# Shaping a nanobody against a viral thioredoxin-like protein

The target is a viral protein with a thioredoxin-like fold, and the sequence used here may be just one domain of it.

Target: MKLATASWCVNCTPVKKYIEKHKLNIELLDIDKDMDEARKAGVRSIPALILEGKVSHIGAEQIINYLEEK

Starting nanobody: QVQLQESGGGLVQAGGSLRLTCALSERNDGLRVAGWFRQPPGKEREFVASLNWNTGIAHYTDSVKGRFTISRDNAENTLYLQMNSLKTEDTAVYYCAAIVVIDERTMRLRDYWGQGTQVTVSS

Backbone model:
């Protein structure tokens, strides 16, 4: 499970804070360095949650809702 | 919309230097990061260096730290890669790339890539 993000992504902040607060083990995929992996996963916006190499949820609300249900 | 054109590749002996240039066809207020990737013979394309277009903060893959320097000329709308102390392992097609935010409300992105320039380092 990876989160596609960047340091300049304002919309990513709520997700990063949720991950940190709840100490979730989620790898960050920094699109500044991982542009090819992000493209192959189908990332077209950030934040995006990647499950098994494919985008599963987009935007902070959808991602946080998914993480809360787990 | 944004076209990227690499130049400056060529043949160089190990220990030598090259400077790659990437011209961006137009200014774009959504431009956030630009960088260099390379595809060695028979391998997948890999990250080399990136530059935050607004802050100038750079990142490098470990194998090029201290040898390569990424920079830009905002007036010329140009990205550079200074490659010093070249090794045969640096032989690859080098691509410049850029990420543009096309909608800041949703953080929708578009990536643009050049066609690549060959760098060959001989022993």
């Amino acid at each position: 499970m990876k989160l596609a993000t960047a340091s300049w992504c304002v919309n990513c902040t709520p997700v990063k804070k949720y991950i940190e607060k709840h100490k979730l083990n989620i790898e960050l995929l920094d699109i500044d360095k991982d542009m090819d992996e992000a493209r192959k996963a189908g990332v077209r916006s950030i934040p995006a949650l990647i499950l098994e190499g494919k985008v599963s949820h987009i935007g902070a609300e959808q991602i946080i809702n998914y993480l809360e249900e787990k | 919309q944004v076209q990227l054109q690499e130049s400056g590749g060529g043949l160089v002996q190990a220990g030598g230097s090259l400077r790659l240039t990437c011209a961006l066809s137009e200014r774009n207020d959504g431009l956030r990061v630009a960088g260099w990737f390379r595809q060695p013979p028979g391998k997948e394309r890999e990250f080399v260096a990136s530059l935050n277009w607004n802050t100038g903060i750079a990142h490098y893959t470990d194998s090029v730290k201290g040898r390569f320097t990424i920079s830009r000329d905002n007036a010329e709308n140009t990205l550079y890669l200074q490659m010093n102390s070249l090794k045969t392992e640096d032989t690859a097609v080098y691509y410049c790339a850029a990420i543009v935010v096309i909608d800041e409300r949703t953080m929708r992105l578009r990536d643009y890539w050049g066609q690549g320039t060959q760098v060959t380092v001989s022993s």

The site combines loop residues (Trp8, Cys9, Ile31 to Lys33, Val43 to Ile46) with helical ones, including Asn11, Met35, Asp36 and Arg39. The nanobody meets it with its three binding loops, CDR1 to CDR3, and part of its framework. Numbering runs sequentially along each chain rather than following an antibody scheme.

All structures and binding effects here, however plausible, are computed rather than measured. Each design is compared with the working design, the best so far, which begins as the starting nanobody.

## 1. Position 33

With isoleucine in place of Val33 in CDR1, predicted affinity is about the same. Valine rests against the target's Asp32, and isoleucine also reaches Trp8 and Ile31. The binder's Ile99 loses Trp8, however, so the swap may simply redistribute the packing.

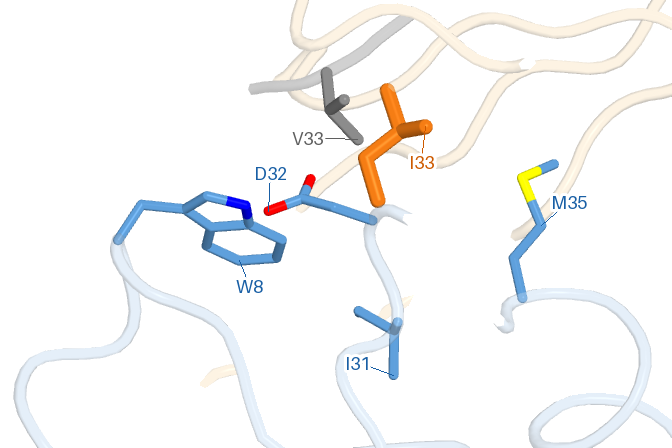
Isoleucine (orange) in place of Val33 (gray), with the target's Trp8, Ile31, Asp32 and Met35 (blue). The close-ups each come from a single predicted structure, whose polar contacts are dashed; some don't hold up in repeat predictions, and the text doesn't count them.

## 2. Position 33

Arginine in place of Val33 makes the nanobody far less likely to bind, by the model. It adds a salt bridge to the target's Asp32, while the binder's Arg105 loses its backbone hydrogen bond to the target's Asn11. Such a long side chain may fit poorly despite its complementary charge.

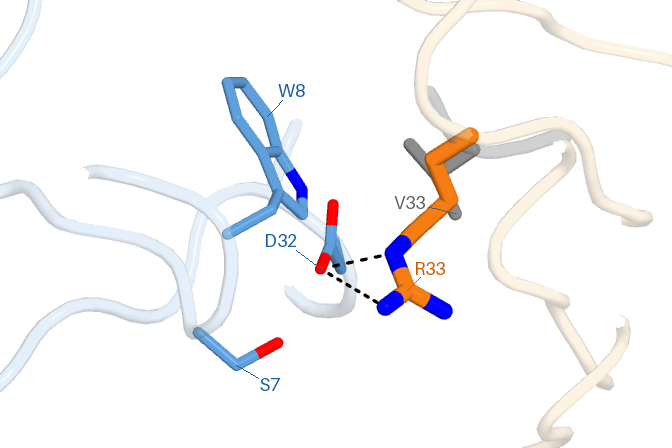
Arginine in place of Val33, with the target's Ser7, Trp8 and Asp32.

## 3. Position 111

Glutamine in place of Asp111 in CDR3 leaves predicted affinity essentially unchanged. The salt bridge to the target's Arg39 gives way to packing against Met35 and a hydrogen bond to its backbone, apparently an even trade.

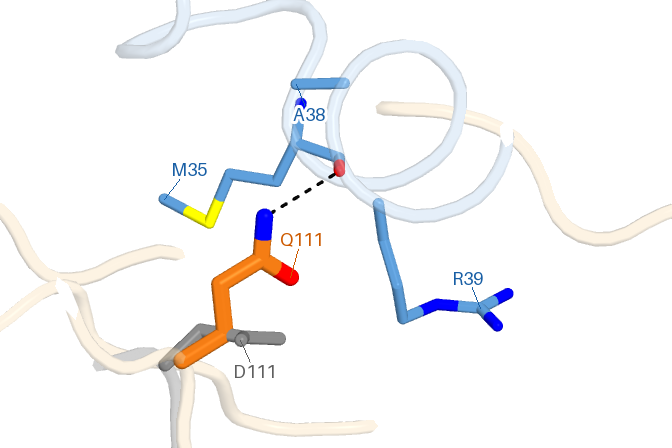
Glutamine in place of Asp111, with the target's Met35, Ala38 and Arg39.

## 4. Position 101

With proline in place of Val101 in CDR3, predicted affinity is far lower. Both residues touch the target's Trp8, but the binder's Ile99 loses Trp8 and Ile31, and its Trp113 loses Asp36. Proline's constrained backbone may distort the loop.

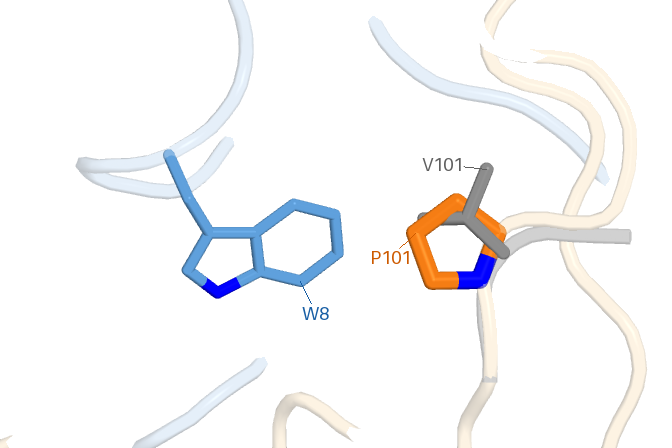
Proline in place of Val101, with the target's Trp8.

## 5. Positions 105 and 107

Serine in place of Arg105 and glycine in place of Met107, both in CDR3, barely move predicted affinity. Methionine's packing on the target's Trp8, Cys9, Asn11 and Ile46 disappears, but glycine keeps the backbone hydrogen bond to Ile46. The binder's Glu104 takes over the bond to Asn11 from position 105. This stretch may depend more on backbone than on side chains.

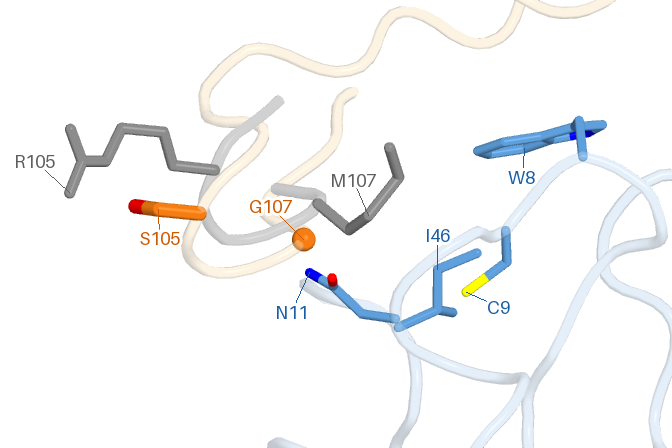
Serine in place of Arg105 and glycine in place of Met107, with the target's Trp8, Cys9, Asn11 and Ile46.

## 6. Positions 106 and 107

Put tyrosine in place of both Thr106 and Met107, and the model finds binding less likely. Position 106 still only grazes the target, and Tyr107 repeats methionine's contacts. The binder's His59 loses the target's Lys33, but the contacts offer no clear explanation, and neither swap can be singled out.

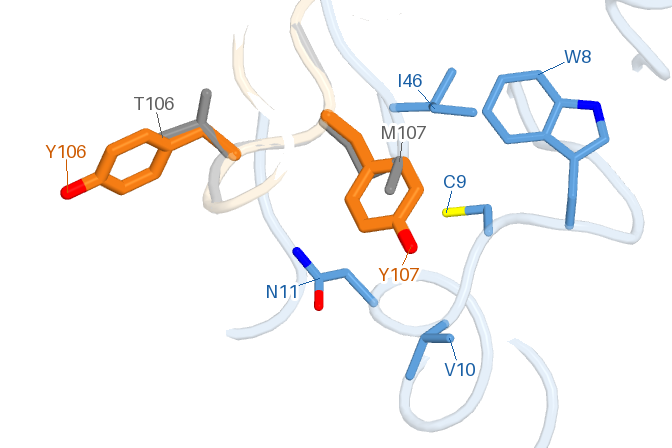
Tyrosines in place of Thr106 and Met107, with the target's Trp8, Cys9, Val10, Asn11 and Ile46.

## 7. Position 99

Tyrosine in place of Ile99 in CDR3 lowers predicted affinity. Isoleucine lies against the target's hydrophobic Trp8, Ile31 and Met35. Tyrosine gains a hydrogen bond to Met35's backbone but loses Trp8, and the binder's Trp113 loses Met35. A compact aliphatic group seems to fit this patch better.

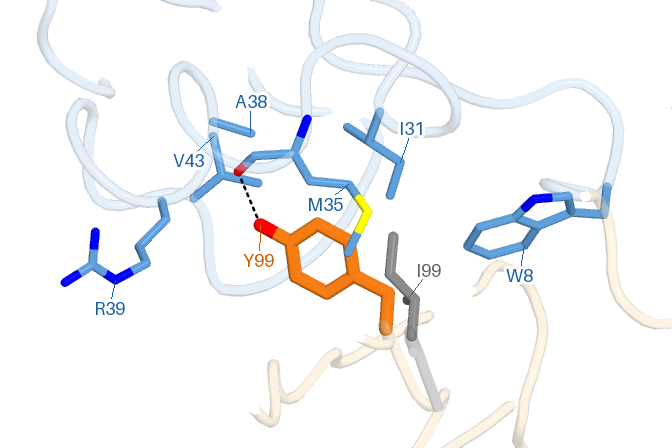
Tyrosine in place of Ile99, with the target's Trp8, Ile31, Met35, Ala38, Arg39 and Val43.

## 8. Position 101

Isoleucine in place of Val101 is less likely to bind, by the model. Contact with the target's Trp8 remains, while the binder's framework shifts: Phe37 gains the target's Asp36 and Trp113 loses Met35. As with proline, the cost may come from disturbing other contacts.

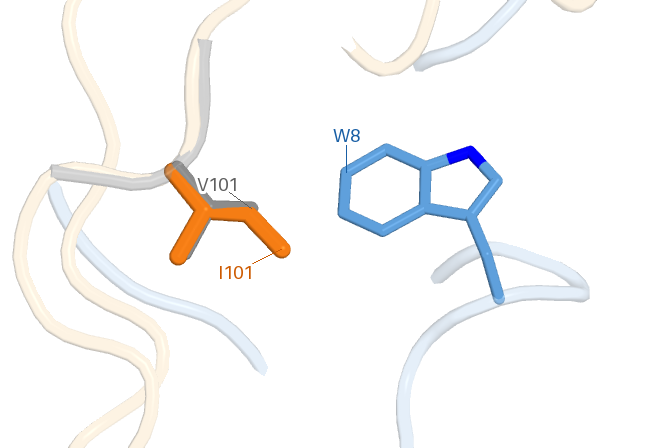
Isoleucine in place of Val101, with the target's Trp8.

## 9. Position 34

Predicted affinity holds steady with valine in place of Ala34 in CDR1. Neither residue makes lasting contact with the target. Nearby, the binder's Val33 picks up the target's Trp8 as Ile99 lets it go.

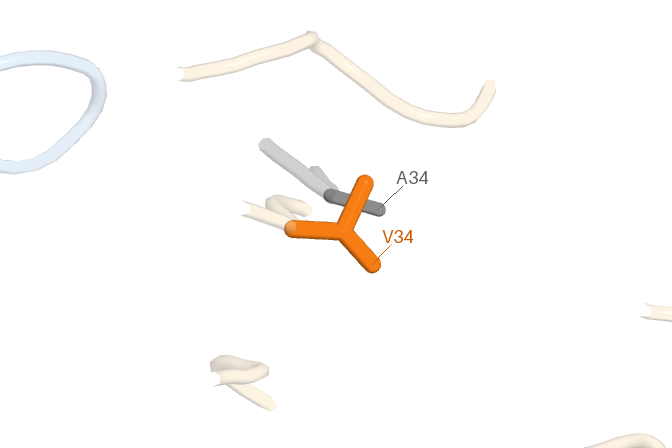
Valine in place of Ala34, with no target residue close enough to be drawn.

## 10. Position 50

Glycine in place of Ser50 in CDR2 makes little difference to predicted affinity. Serine only brushes the target's Asp32 and Lys33, so removing its side chain probably gives up little.

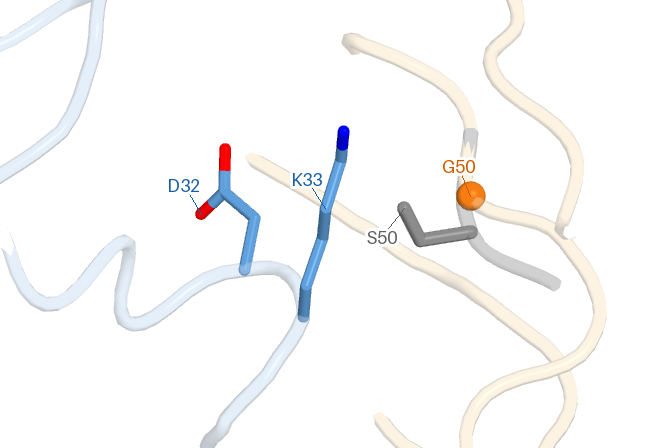
Glycine in place of Ser50, with the target's Asp32 and Lys33.

## 11. Position 111

With glutamate in place of Asp111, predicted affinity is higher, and this becomes the working design. Glutamate keeps the salt bridge to the target's Arg39 and also packs against it, probably thanks to its extra methylene. The binder's Phe37 gains contact with the target's Lys33 too.

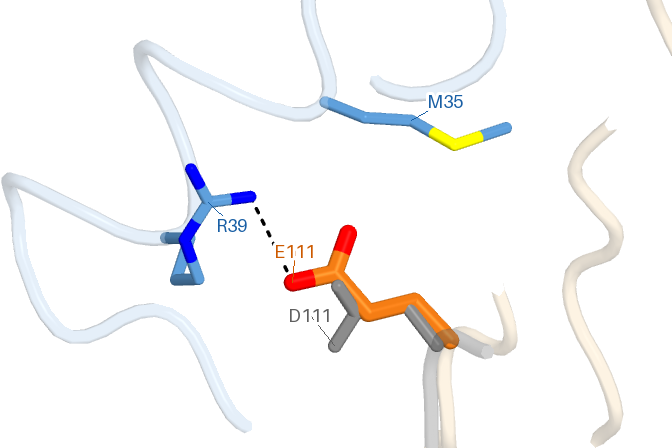
Glutamate in place of Asp111, with the target's Met35 and Arg39.

## 12. Positions 50 and 107

Proline in place of Ser50 and lysine in place of Met107 make binding less likely, by the model. Proline settles against the target's Asp32, but lysine loses methionine's packing and the backbone bond to Ile46. The binder's Arg105 also loses its bond to Asn11. Design 5 kept backbone bonds to both target residues, so these losses may matter, though either swap could be responsible.

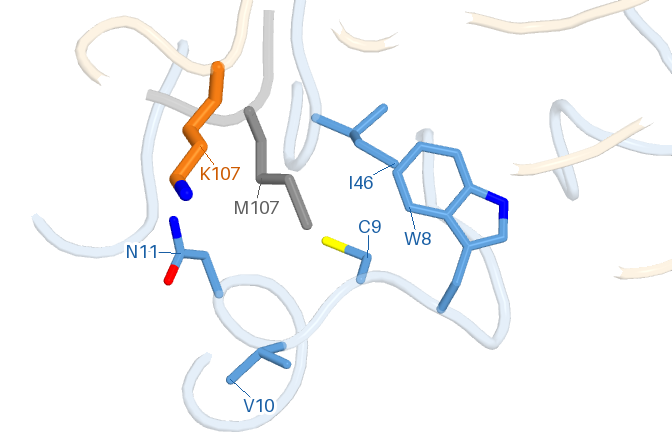
Lysine in place of Met107, with the target's Trp8, Cys9, Val10, Asn11 and Ile46.

## 13. Positions 99 and 109

With glutamine in place of Ile99 and methionine in place of Leu109, both in CDR3, predicted affinity is far lower. The model cannot place this nanobody reliably, so its contacts are unknown. Both original residues touch the target's Trp8. A polar group in that hydrophobic patch is a plausible cause, but the swaps cannot be separated.

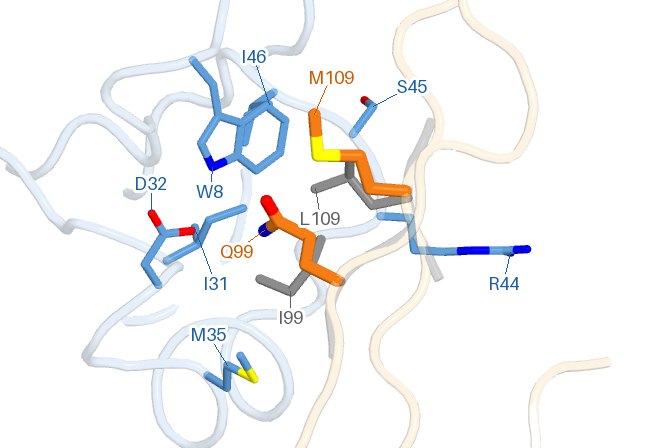
Glutamine in place of Ile99 and methionine in place of Leu109, overlaid on the earlier pose with the target's Trp8, Ile31, Asp32, Met35 and Arg44 to Ile46.

## 14. Position 33

Threonine in place of Val33 is about as likely to bind as the working design, by the model. It keeps valine's shape and packing on the target's Asp32, adding hydrogen bonds to Trp8 and Asp32. These may only repay the cost of taking its hydroxyl out of water.

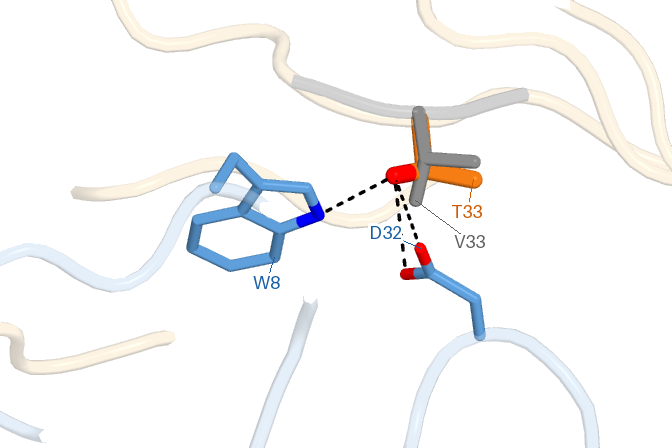
Threonine in place of Val33, with the target's Trp8 and Asp32.

## 15. Position 34

Leucine in place of Ala34 gives lower predicted affinity. It makes no steady target contact either, and the mixed changes elsewhere don't explain the result. Since valine is tolerated, the larger leucine may crowd the nanobody's own structure.

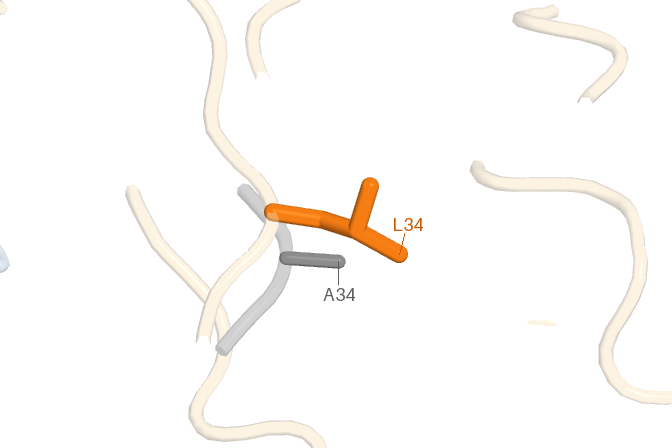
Leucine in place of Ala34, with no target residue close enough to be drawn.

## 16. Positions 32 and 111

Threonine in place of Arg32 in CDR1 and isoleucine in place of Glu111 leave predicted affinity roughly level. Threonine, like arginine, touches the target's Trp8. Isoleucine gives up the salt bridge to Arg39 and packs on Met35 instead. As in design 3, Met35 seems to offer an alternative, though the swap at 32 may be compensating.

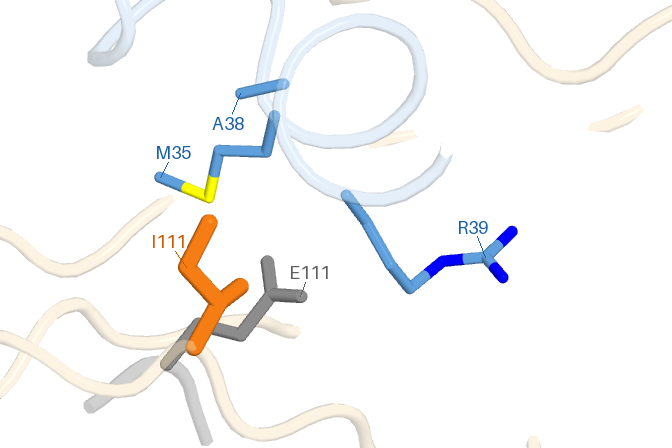
Isoleucine in place of Glu111, with the target's Met35, Ala38 and Arg39.

## 17. Positions 33 and 50

With threonine in place of Val33 and tyrosine in place of Ser50, the nanobody is more likely to bind, by the model. Both swaps join the working design. Threonine again hydrogen-bonds to the target's Trp8 and Asp32, while tyrosine packs against Asp32 and Lys33, a surface serine hardly reached. Threonine alone was neutral, which points to the ring, either by itself or in partnership with threonine.

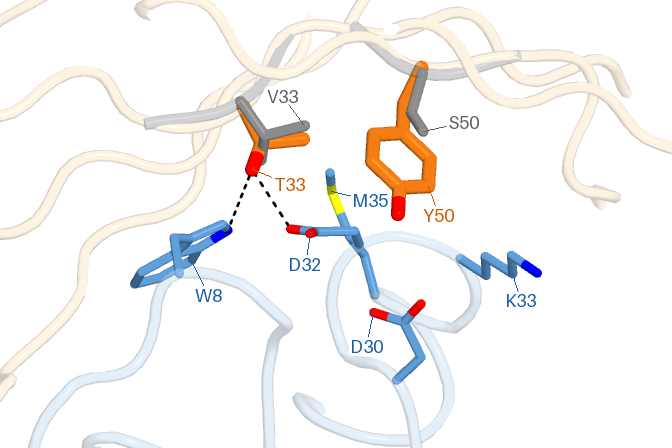
Threonine in place of Val33 and tyrosine in place of Ser50, with the target's Trp8, Asp30, Asp32, Lys33 and Met35.

## 18. Positions 32 and 111

Predicted affinity falls with tyrosine in place of Arg32 and aspartate in place of Glu111. Tyrosine keeps contact with the target's Trp8. Aspartate keeps the salt bridge to Arg39 but loses the packing. That reverses design 11 and may explain the drop, although tyrosine could contribute.

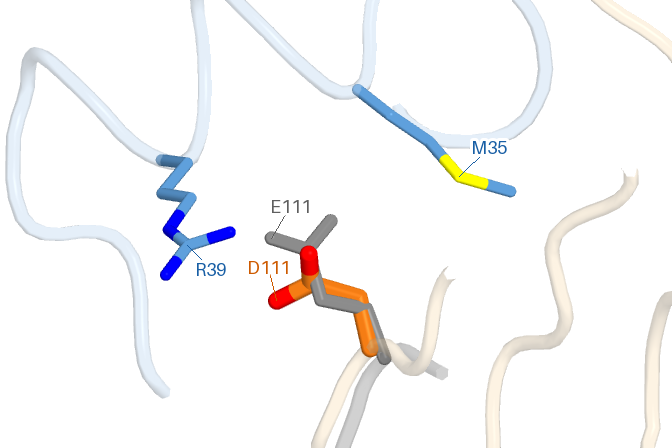
Aspartate in place of Glu111, with the target's Met35 and Arg39.

## 19. Position 109

Tyrosine in place of Leu109 raises predicted affinity and is carried forward. Leucine packs on the target's Trp8 and Ile46, whereas tyrosine lies against Ile31, Val43, Arg44 and Ser45, keeping the backbone hydrogen bond to Arg44. The binder's Ile99 also gains the target's Asp32. Broader packing probably outweighs any repulsion from the binder's Glu111, now near the target's Asp36.

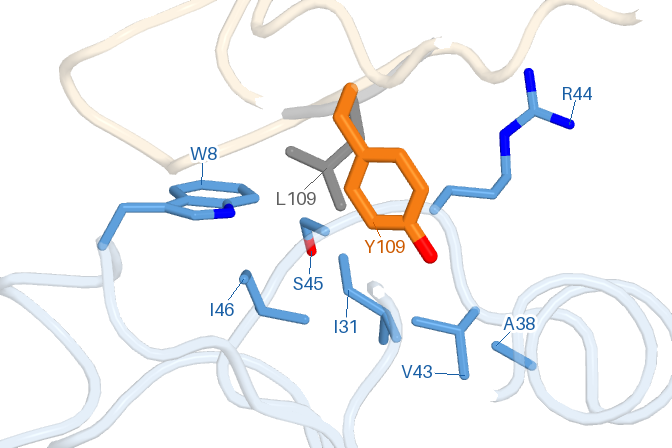
Tyrosine in place of Leu109, with the target's Trp8, Ile31, Ala38 and Val43 to Ile46.

## What this target wants

Design 19 is the best overall, carrying Thr33, Tyr50, Tyr109 and Glu111. Its interface is modelled with confidence, and its predicted affinity is far higher than at the start.

Final nanobody: QVQLQESGGGLVQAGGSLRLTCALSERNDGLRTAGWFRQPPGKEREFVAYLNWNTGIAHYTDSVKGRFTISRDNAENTLYLQMNSLKTEDTAVYYCAAIVVIDERTMRYREYWGQGTQVTVSS

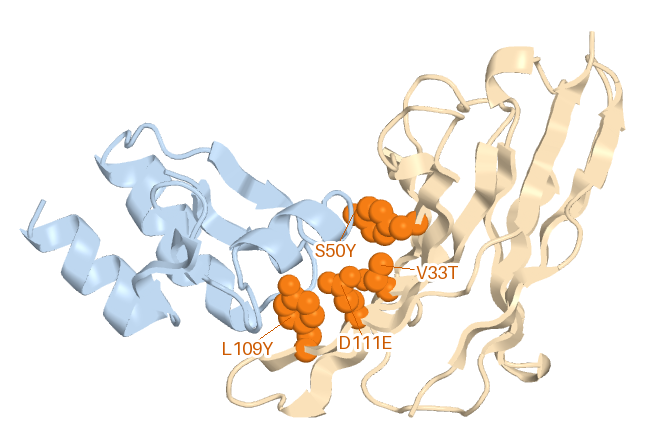
The final complex, with the target pale blue, the binder pale orange and the changed side chains as orange spheres.

The predictions favor compact hydrophobic residues at the core: the binder's Ile99 against the target's Trp8, Ile31 and Met35, and its Val101 against Trp8. They also favor keeping the backbone hydrogen bonds from binder positions 105, 107 and 109 to the target's Asn11, Ile46 and Arg44.

Around that core, the model prefers tyrosine at 109 along the target's Val43 to Ser45, and tyrosine at 50 against Asp32 and Lys33, seen alongside Thr33. At 111, glutamate suits the target's Arg39 better than aspartate, and position 33 accepts a small, branched side chain.

The predictions argue against arginine at 33, proline or isoleucine at 101, tyrosine at 99 and leucine at 34. Here an added salt bridge or hydrogen bond is not enough by itself; the gains come with added packing that preserves the backbone bonds.